Design review of a nanobody against a colicin E3/pyocin S6 family cytotoxin

The nanobody covers a short helical stretch of this Bacillota cytotoxin, along with neighbouring loops and strands, a surface that mixes hydrophobic and charged side chains. All structures and outcomes here are model predictions, and none is an experimental measurement.

Target sequence: MRIFNVQKQESVVWKSFDSVRGTDRKSAGFGRDKRYYEWDHTHNDIEVYDNKGRHLGSMNPETGEMYKSKVEGRKIDI

Starting nanobody: QVQLVESGGGLVQAGASLRLSCAASGSLSGIRILVMGWYRQAPGKQRELVAAIAVKDDYTNYADSVKGRFTISRDRAKNMVYLQMNSLKPEDTAVYYCNFLYRRGSDIKHSWGQGTQVTVSS

Predicted structure:
């Protein structure tokens, strides 16, 4: 179910992050502060992961605010 | 802590133009500004996004109600953002707030200005 109506290519927040080469993923920051971002087409929001790929929650793509808490055990491969 | 100060508001007749400016001050050490934007709030209404610009590539987005009339821009060197408001209508009457979305370490935060009143009379 879509929560936000903004499209991925219209999100200034999404566009503000750095591309990760060879993927649809974005990133920001360095070292232990590095964060990874993936667009969630189901909710039209941004999933946020820490530097080790552990899920931290979901971000509003219009404002950049975290609005959903993490899902325990959800990870991505870094 | 990023401090923002808006200027350029005022009382104008319908059809007129105004240009809002927003300057960042205070410590910018250790931060990366991600998005600069303008929001507005009319009495009895929720604050709404008017326009935003992504600092990385200057991609802009506008509320449908202002497209073609308002233009957001920025000064890359001075961390300033502007809103050119043309063909103003009474429905544009609101307090306009500058907002910066920025990263400090791993945290993404907003900083808000105090607001500048724009009043458009018919």
């Amino acid at each position: 179910m879509r929560i936000f109506n903004v499209q991925k290519q219209e999100s200034v927040v999404w566009k503000s992050f750095d591309s990760v080469r060879g993927t649809d993923r974005k990133s920001a920051g360095f070292g232990r502060d590095k964060r990874y971002y993936e667009w969630d087409h189901t909710h039209n929001d941004i999933e946020v992961y820490d530097n080790k790929g552990r899920h931290l929650g979901s971000m509003n793509p219009e404002t950049g605010e975290m609005y959903k808490s993490k899902v325990e055990g959800r990870k991505i491969d870094i | 802590q990023v401090q923002l100060v808006e200027s350029g508001g005022g009382l104008v007749q319908a059809g007129a133009s105004l240009r809002l400016s927003c300057a960042a001050s205070g410590s910018l050490s250790g931060i990366r500004i991600l998005v600069m934007g303008w929001y507005r709030q009319a009495p009895g209404k929720q604050r709404e996004l008017v326009a935003a610009i992504a600092v990385k590539d200057d991609y802009t987005n506008y509320a449908d109600s202002v497209k073609g009339r308002f233009t957001i821009s920025r000064d890359r060197a001075k961390n300033m953002v502007y809103l050119q408001m043309n063909s103003l209508k009474p429905e544009d009457t609101a307090v306009y707030y500058c907002n910066f979305l920025y990263r400090r370490g791993s945290d993404i935060k907003h900083s808000w200005g105090q607001g500048t009143q724009v009043t458009v009379s018919s």

Numbering runs sequentially along each chain, with no antibody scheme. At the start, CDR1 and CDR2 meet the target around V12, while CDR3 reaches target V13, F17, D33 and the loop at T63. Mutations always refer to the binder, and each candidate is compared with the current lead, initially the starting nanobody.

Within the binder, Y59W decreases predicted affinity for the target. This CDR2 tyrosine lies against target E10, V12 and K15 and hydrogen bonds to the backbone of Q9. Tryptophan touches the same residues without that bond, and binder I108 loses target F17. The larger ring may fit less comfortably, and it is dropped.

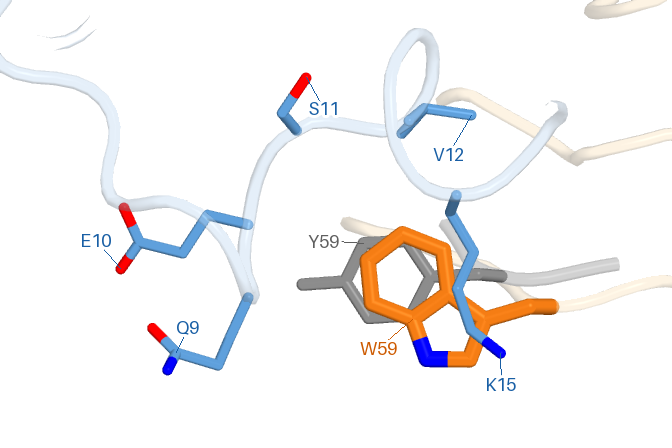
Y59W with target Q9, E10, V12 and K15, showing the old side chain in gray, the new in orange and target residues in blue. Only one of the repeated predictions is pictured each time, with dashes for its possible hydrogen bonds; a bond that most other predictions lack is treated as absent in the text.

Y59F on the target is a probable improvement in the model. Phenylalanine also gives up the bond to target Q9, but keeps the contacts with E10, V12 and K15. The bond therefore looks dispensable, and a plain ring may better suit the valine and the aliphatic parts of its charged neighbours. This becomes the current lead.

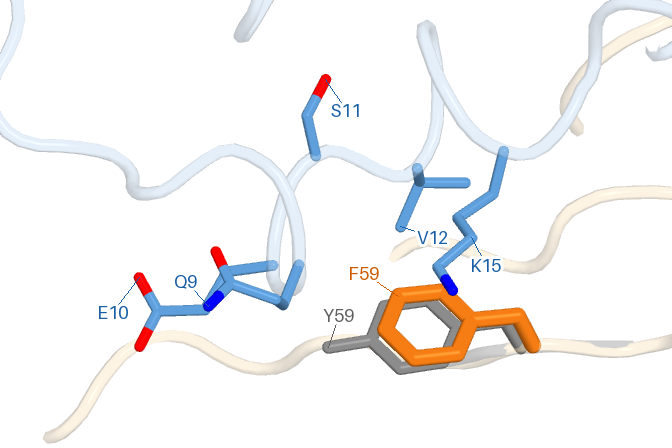
Y59F beside target Q9, E10, V12 and K15.

In the G105N+S106N variant, the binder's predicted hold is much weaker. Both positions are in CDR3. Position 105 only grazes target D33 before and after, while N106 touches D33 and R35 but lacks serine's hydrogen bond to R35. Added bulk or the loss of a flexible glycine could be responsible, and neither mutation is kept.

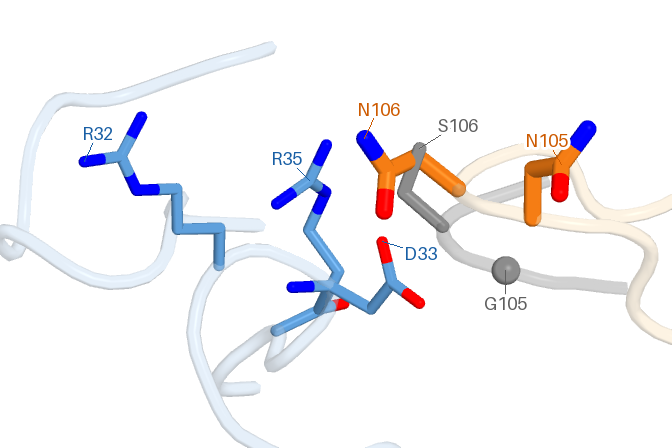
G105N+S106N near target R32, D33 and R35.

V35A is flagged for a large possible loss of predicted affinity. The CDR1 valine rests against target V12, which alanine scarcely reaches, and binder A54 also loses target S16. Removing the methyl groups probably leaves a gap in a hydrophobic contact, so valine stays.

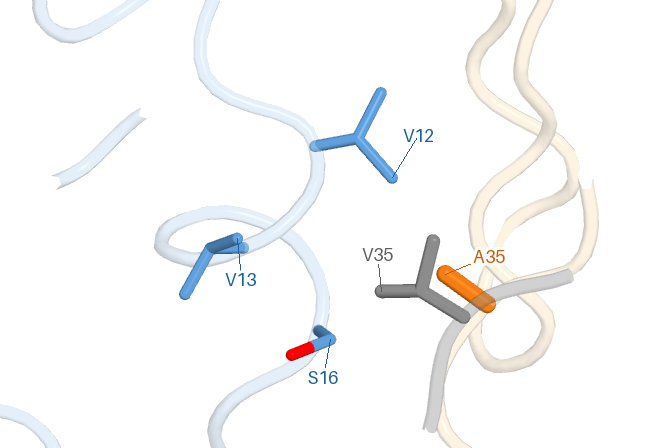
V35A with target V12, V13 and S16.

Within the binder, S106R leaves predicted affinity about the same. Arginine trades serine's hydrogen bond to target R35 for a salt bridge with target D33, but brings its positive charge close to R35. Attraction and repulsion may roughly cancel, and the current lead stands.

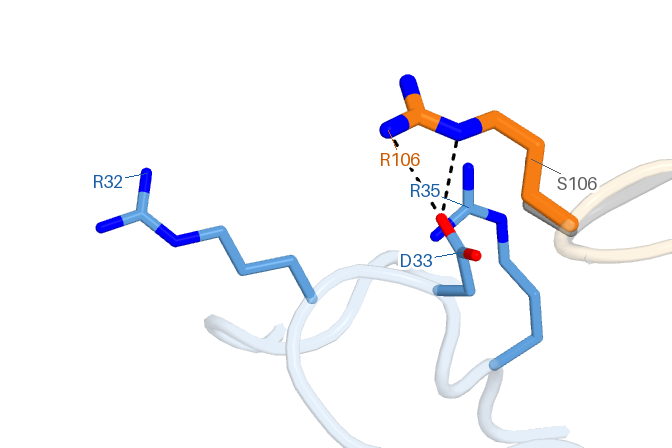
S106R beside target R32, D33 and R35.

D57N on the target is a probable improvement in computed binding. The CDR2 aspartate has no consistent target contact, whereas asparagine hydrogen bonds to the backbone of target K15. An amide can donate a hydrogen bond where a carboxylate cannot, which plausibly explains the gain. The current lead now carries Y59F+D57N.

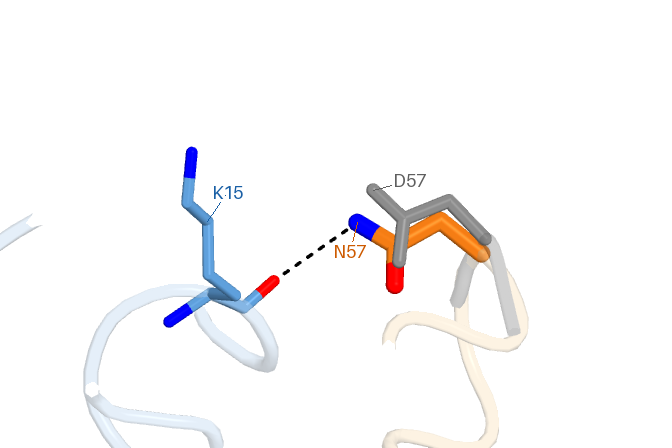
D57N next to target K15.

With A54K+F59V, the binder's hold is predicted to be much weaker. In the current lead, A54 sits against target S16 and F59 covers E10, V12 and K15. The variant cannot be placed reliably, so its contacts are unknown. Lysine may crowd the helix, or valine may leave it exposed, and both are discarded.

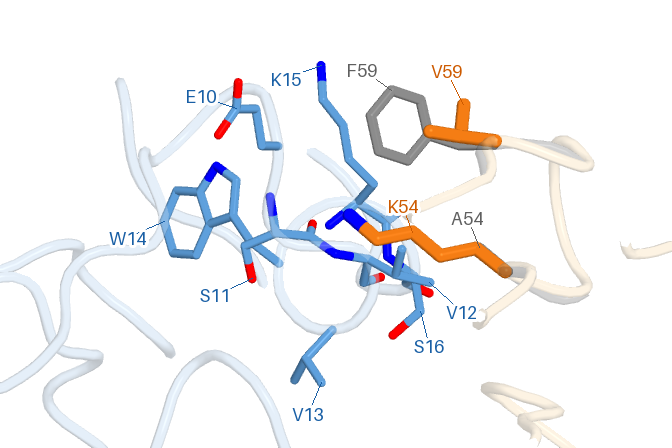
A54K+F59V laid onto the earlier design's pose, with target E10 through S16.

S106D raises a flag for a large predicted affinity loss. Aspartate replaces the hydrogen bond to target R35 with a salt bridge, but sits near the like charge of target D33. Given the arginine result, this spot seems to tolerate negative charge less well than positive, even when a salt bridge forms. Serine remains.

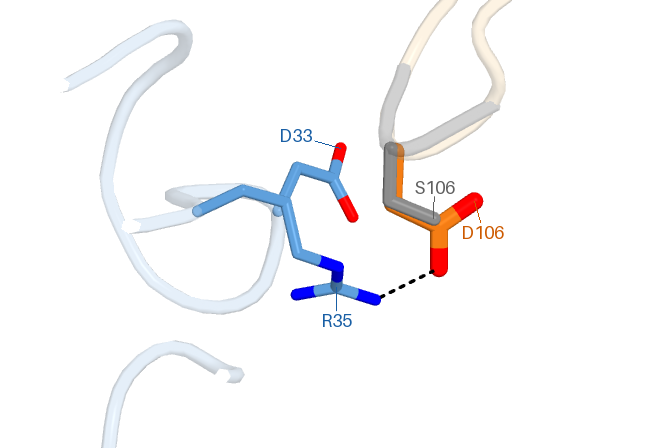
S106D with target D33 and R35.

Within the binder, F59W lowers the expected affinity. Tryptophan retains phenylalanine's contacts and adds target Q9. Elsewhere, binder K56 rests more closely on target D18, while binder L101 loses target G64. As with Y59W, a contact in CDR3 disappears, suggesting that the bigger ring shifts how the binder sits. F59 is retained.

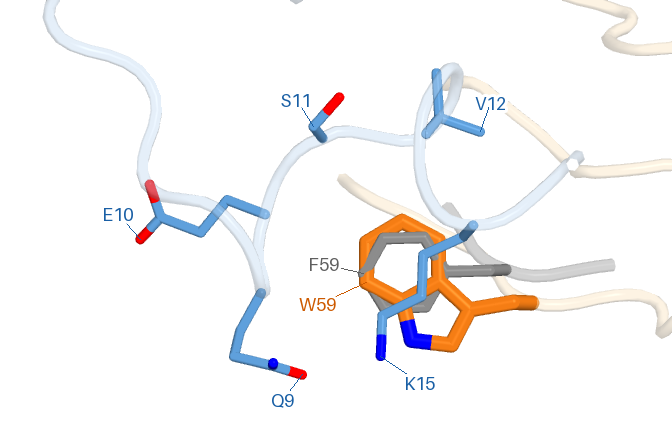
F59W beside target Q9, E10, V12 and K15.

V35Y+A52I on the target is a probable severe impairment in the model. Binder V35 and A52, in CDR2, both touch target V12 in the current lead, and the variant yields no trustworthy placement. Enlarging both may leave too little room for that valine, though either mutation alone could be the cause. Neither goes forward.

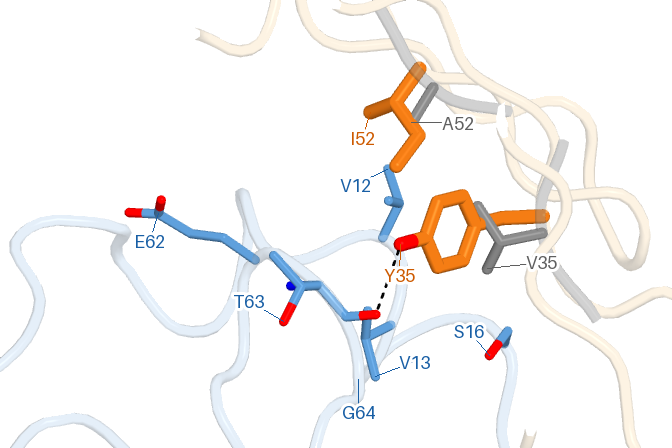
V35Y+A52I with target V12, V13, S16 and E62 through G64.

In the K56Q+F59Y variant, the modelled hold is much weaker. Glutamine exchanges the CDR2 lysine's salt bridge with target D18 for hydrogen bonds to the backbone of S16 and F17. Tyrosine regains the bond to target Q9 but loses E10, and binder R103 loses target A28. Tyrosine has already fared worse than phenylalanine, so the lost salt bridge cannot take all the blame. The current lead is unchanged.

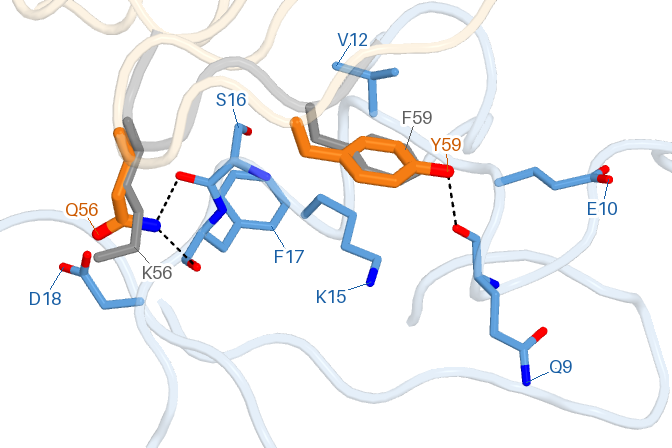
K56Q+F59Y with target Q9, E10, V12 and K15 through D18.

F59Y+G105S is flagged for a possible drop in predicted affinity. Tyrosine keeps the ring contacts and restores the bond to the backbone of target Q9, while serine hydrogen bonds to target D33, which glycine only brushes. The added bonds do not explain the decline. It agrees with the earlier preference for F59, leaving serine's own effect unresolved, and the pair is set aside.

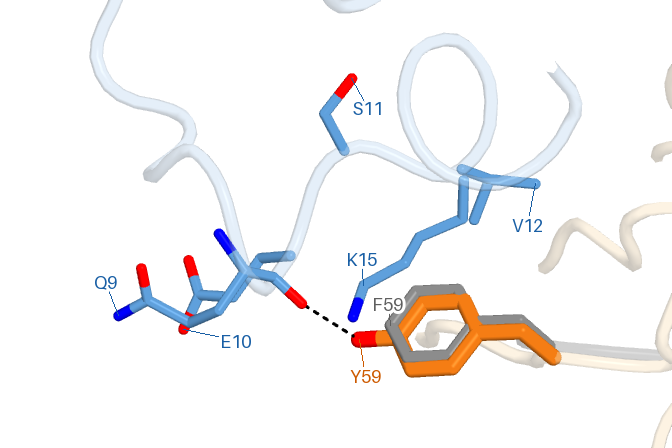
The F59Y mutation of this pair, beside target Q9, E10, V12 and K15.

Within the binder, L101W sharply decreases predicted affinity. The CDR3 leucine nestles against target V13 and G64. Tryptophan keeps these and extends to E62 and T63, while binder R103 loses target G29. The rigid ring probably displaces the loop despite touching more surface, so leucine stays.

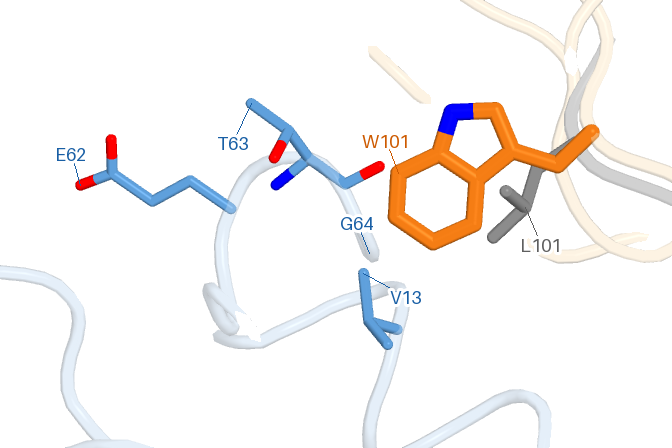
L101W with target V13, E62, T63 and G64.

V35A on the target, now in the Y59F+D57N background, is a probable impairment in computed binding. Alanine again hardly reaches target V12. Binder S106 gains contact with target R35, but binder L101 and I108 lose target G64 and F17. The penalty is milder than before, yet it again suggests that valine helps seat the interface, and V35 is kept.

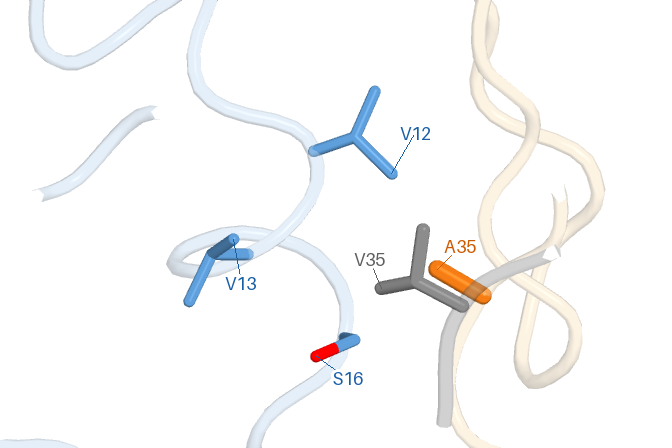
V35A near target V12, V13 and S16.

In the R103L+S106A variant, the binder's predicted hold is stronger. In CDR3, leucine keeps arginine's contact with target A28 but not G29, and alanine stays against target D33 without the hydrogen bond to R35. Meanwhile, binder R32 in CDR1 gains a salt bridge with target D18 and a hydrogen bond to the backbone of S16. These new bonds, or a reduced cost of burying polar groups, could explain the gain. Neither mutation can be credited alone, and both join the current lead.

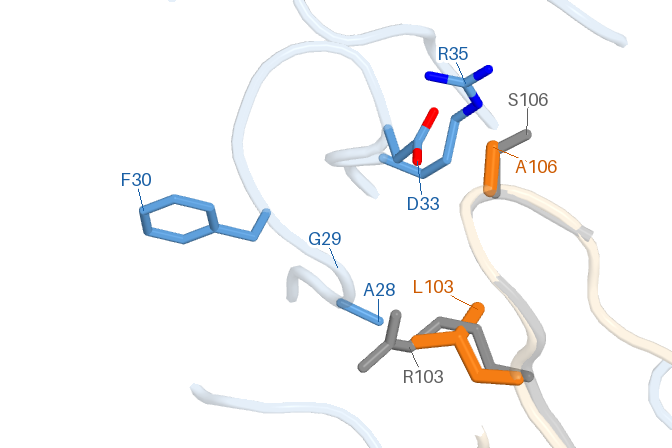
R103L+S106A with target A28, G29, F30, D33 and R35.

L34V+K56I draws a flag for a large predicted affinity loss. Binder L34 in CDR1 lightly touches target S16 and F17, and valine brushes only S16. Isoleucine lies against target S16 but cannot form lysine's salt bridge with D18. Binder R32 also loses its bond to target S16, and binder L103 loses target A28. As with K56Q+F59Y, the lost charge pairing is a likely contributor, though not an isolated one. The pair is dropped.

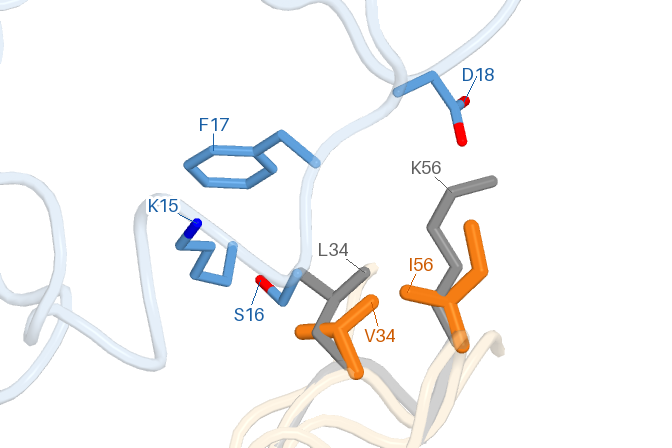
L34V+K56I with target K15, S16, F17 and D18.

The best design overall carries D57N+Y59F+R103L+S106A. Its predicted binding is far better than that of the starting nanobody, and its interface is modelled with confidence.

Final nanobody: QVQLVESGGGLVQAGASLRLSCAASGSLSGIRILVMGWYRQAPGKQRELVAAIAVKNDFTNYADSVKGRFTISRDRAKNMVYLQMNSLKPEDTAVYYCNFLYLRGADIKHSWGQGTQVTVSS

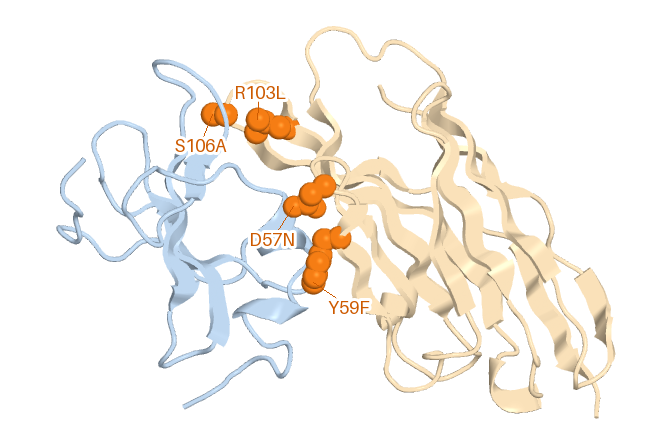
The final complex, with the target in pale blue, the binder in pale orange and the side chains that differ from the start as orange spheres.

The predictions favor a closely fitted hydrophobic centre on target V12 and V13, supplied by binder V35, A52, F59 and L101. Position 35 does better with valine than alanine, 59 with phenylalanine than tyrosine or tryptophan, and 101 with leucine than tryptophan. Keeping A52 and A54 small looks prudent, although both were enlarged only in paired mutations.

Around that centre, the predictions favor a neutral hydrogen bond donor at binder 57 for the backbone of target K15, and probably positive charge facing target D18, provided by binder K56 and R32. In CDR3, L103 and A106 are favored together, against target A28 and D33. Other modelled contacts remain untested, including binder I108 with target F17 and Y37, N61 with target E10, and H110 and framework Y39 and L49 with the target loop from E62 to E65.

The predictions argue against hollowing out or overfilling the centre, placing negative charge beside target D33, and giving up the lysine facing D18. An extra hydrogen bond or salt bridge is not enough reason to keep a mutation, since several candidates gain one and are still predicted to bind less well.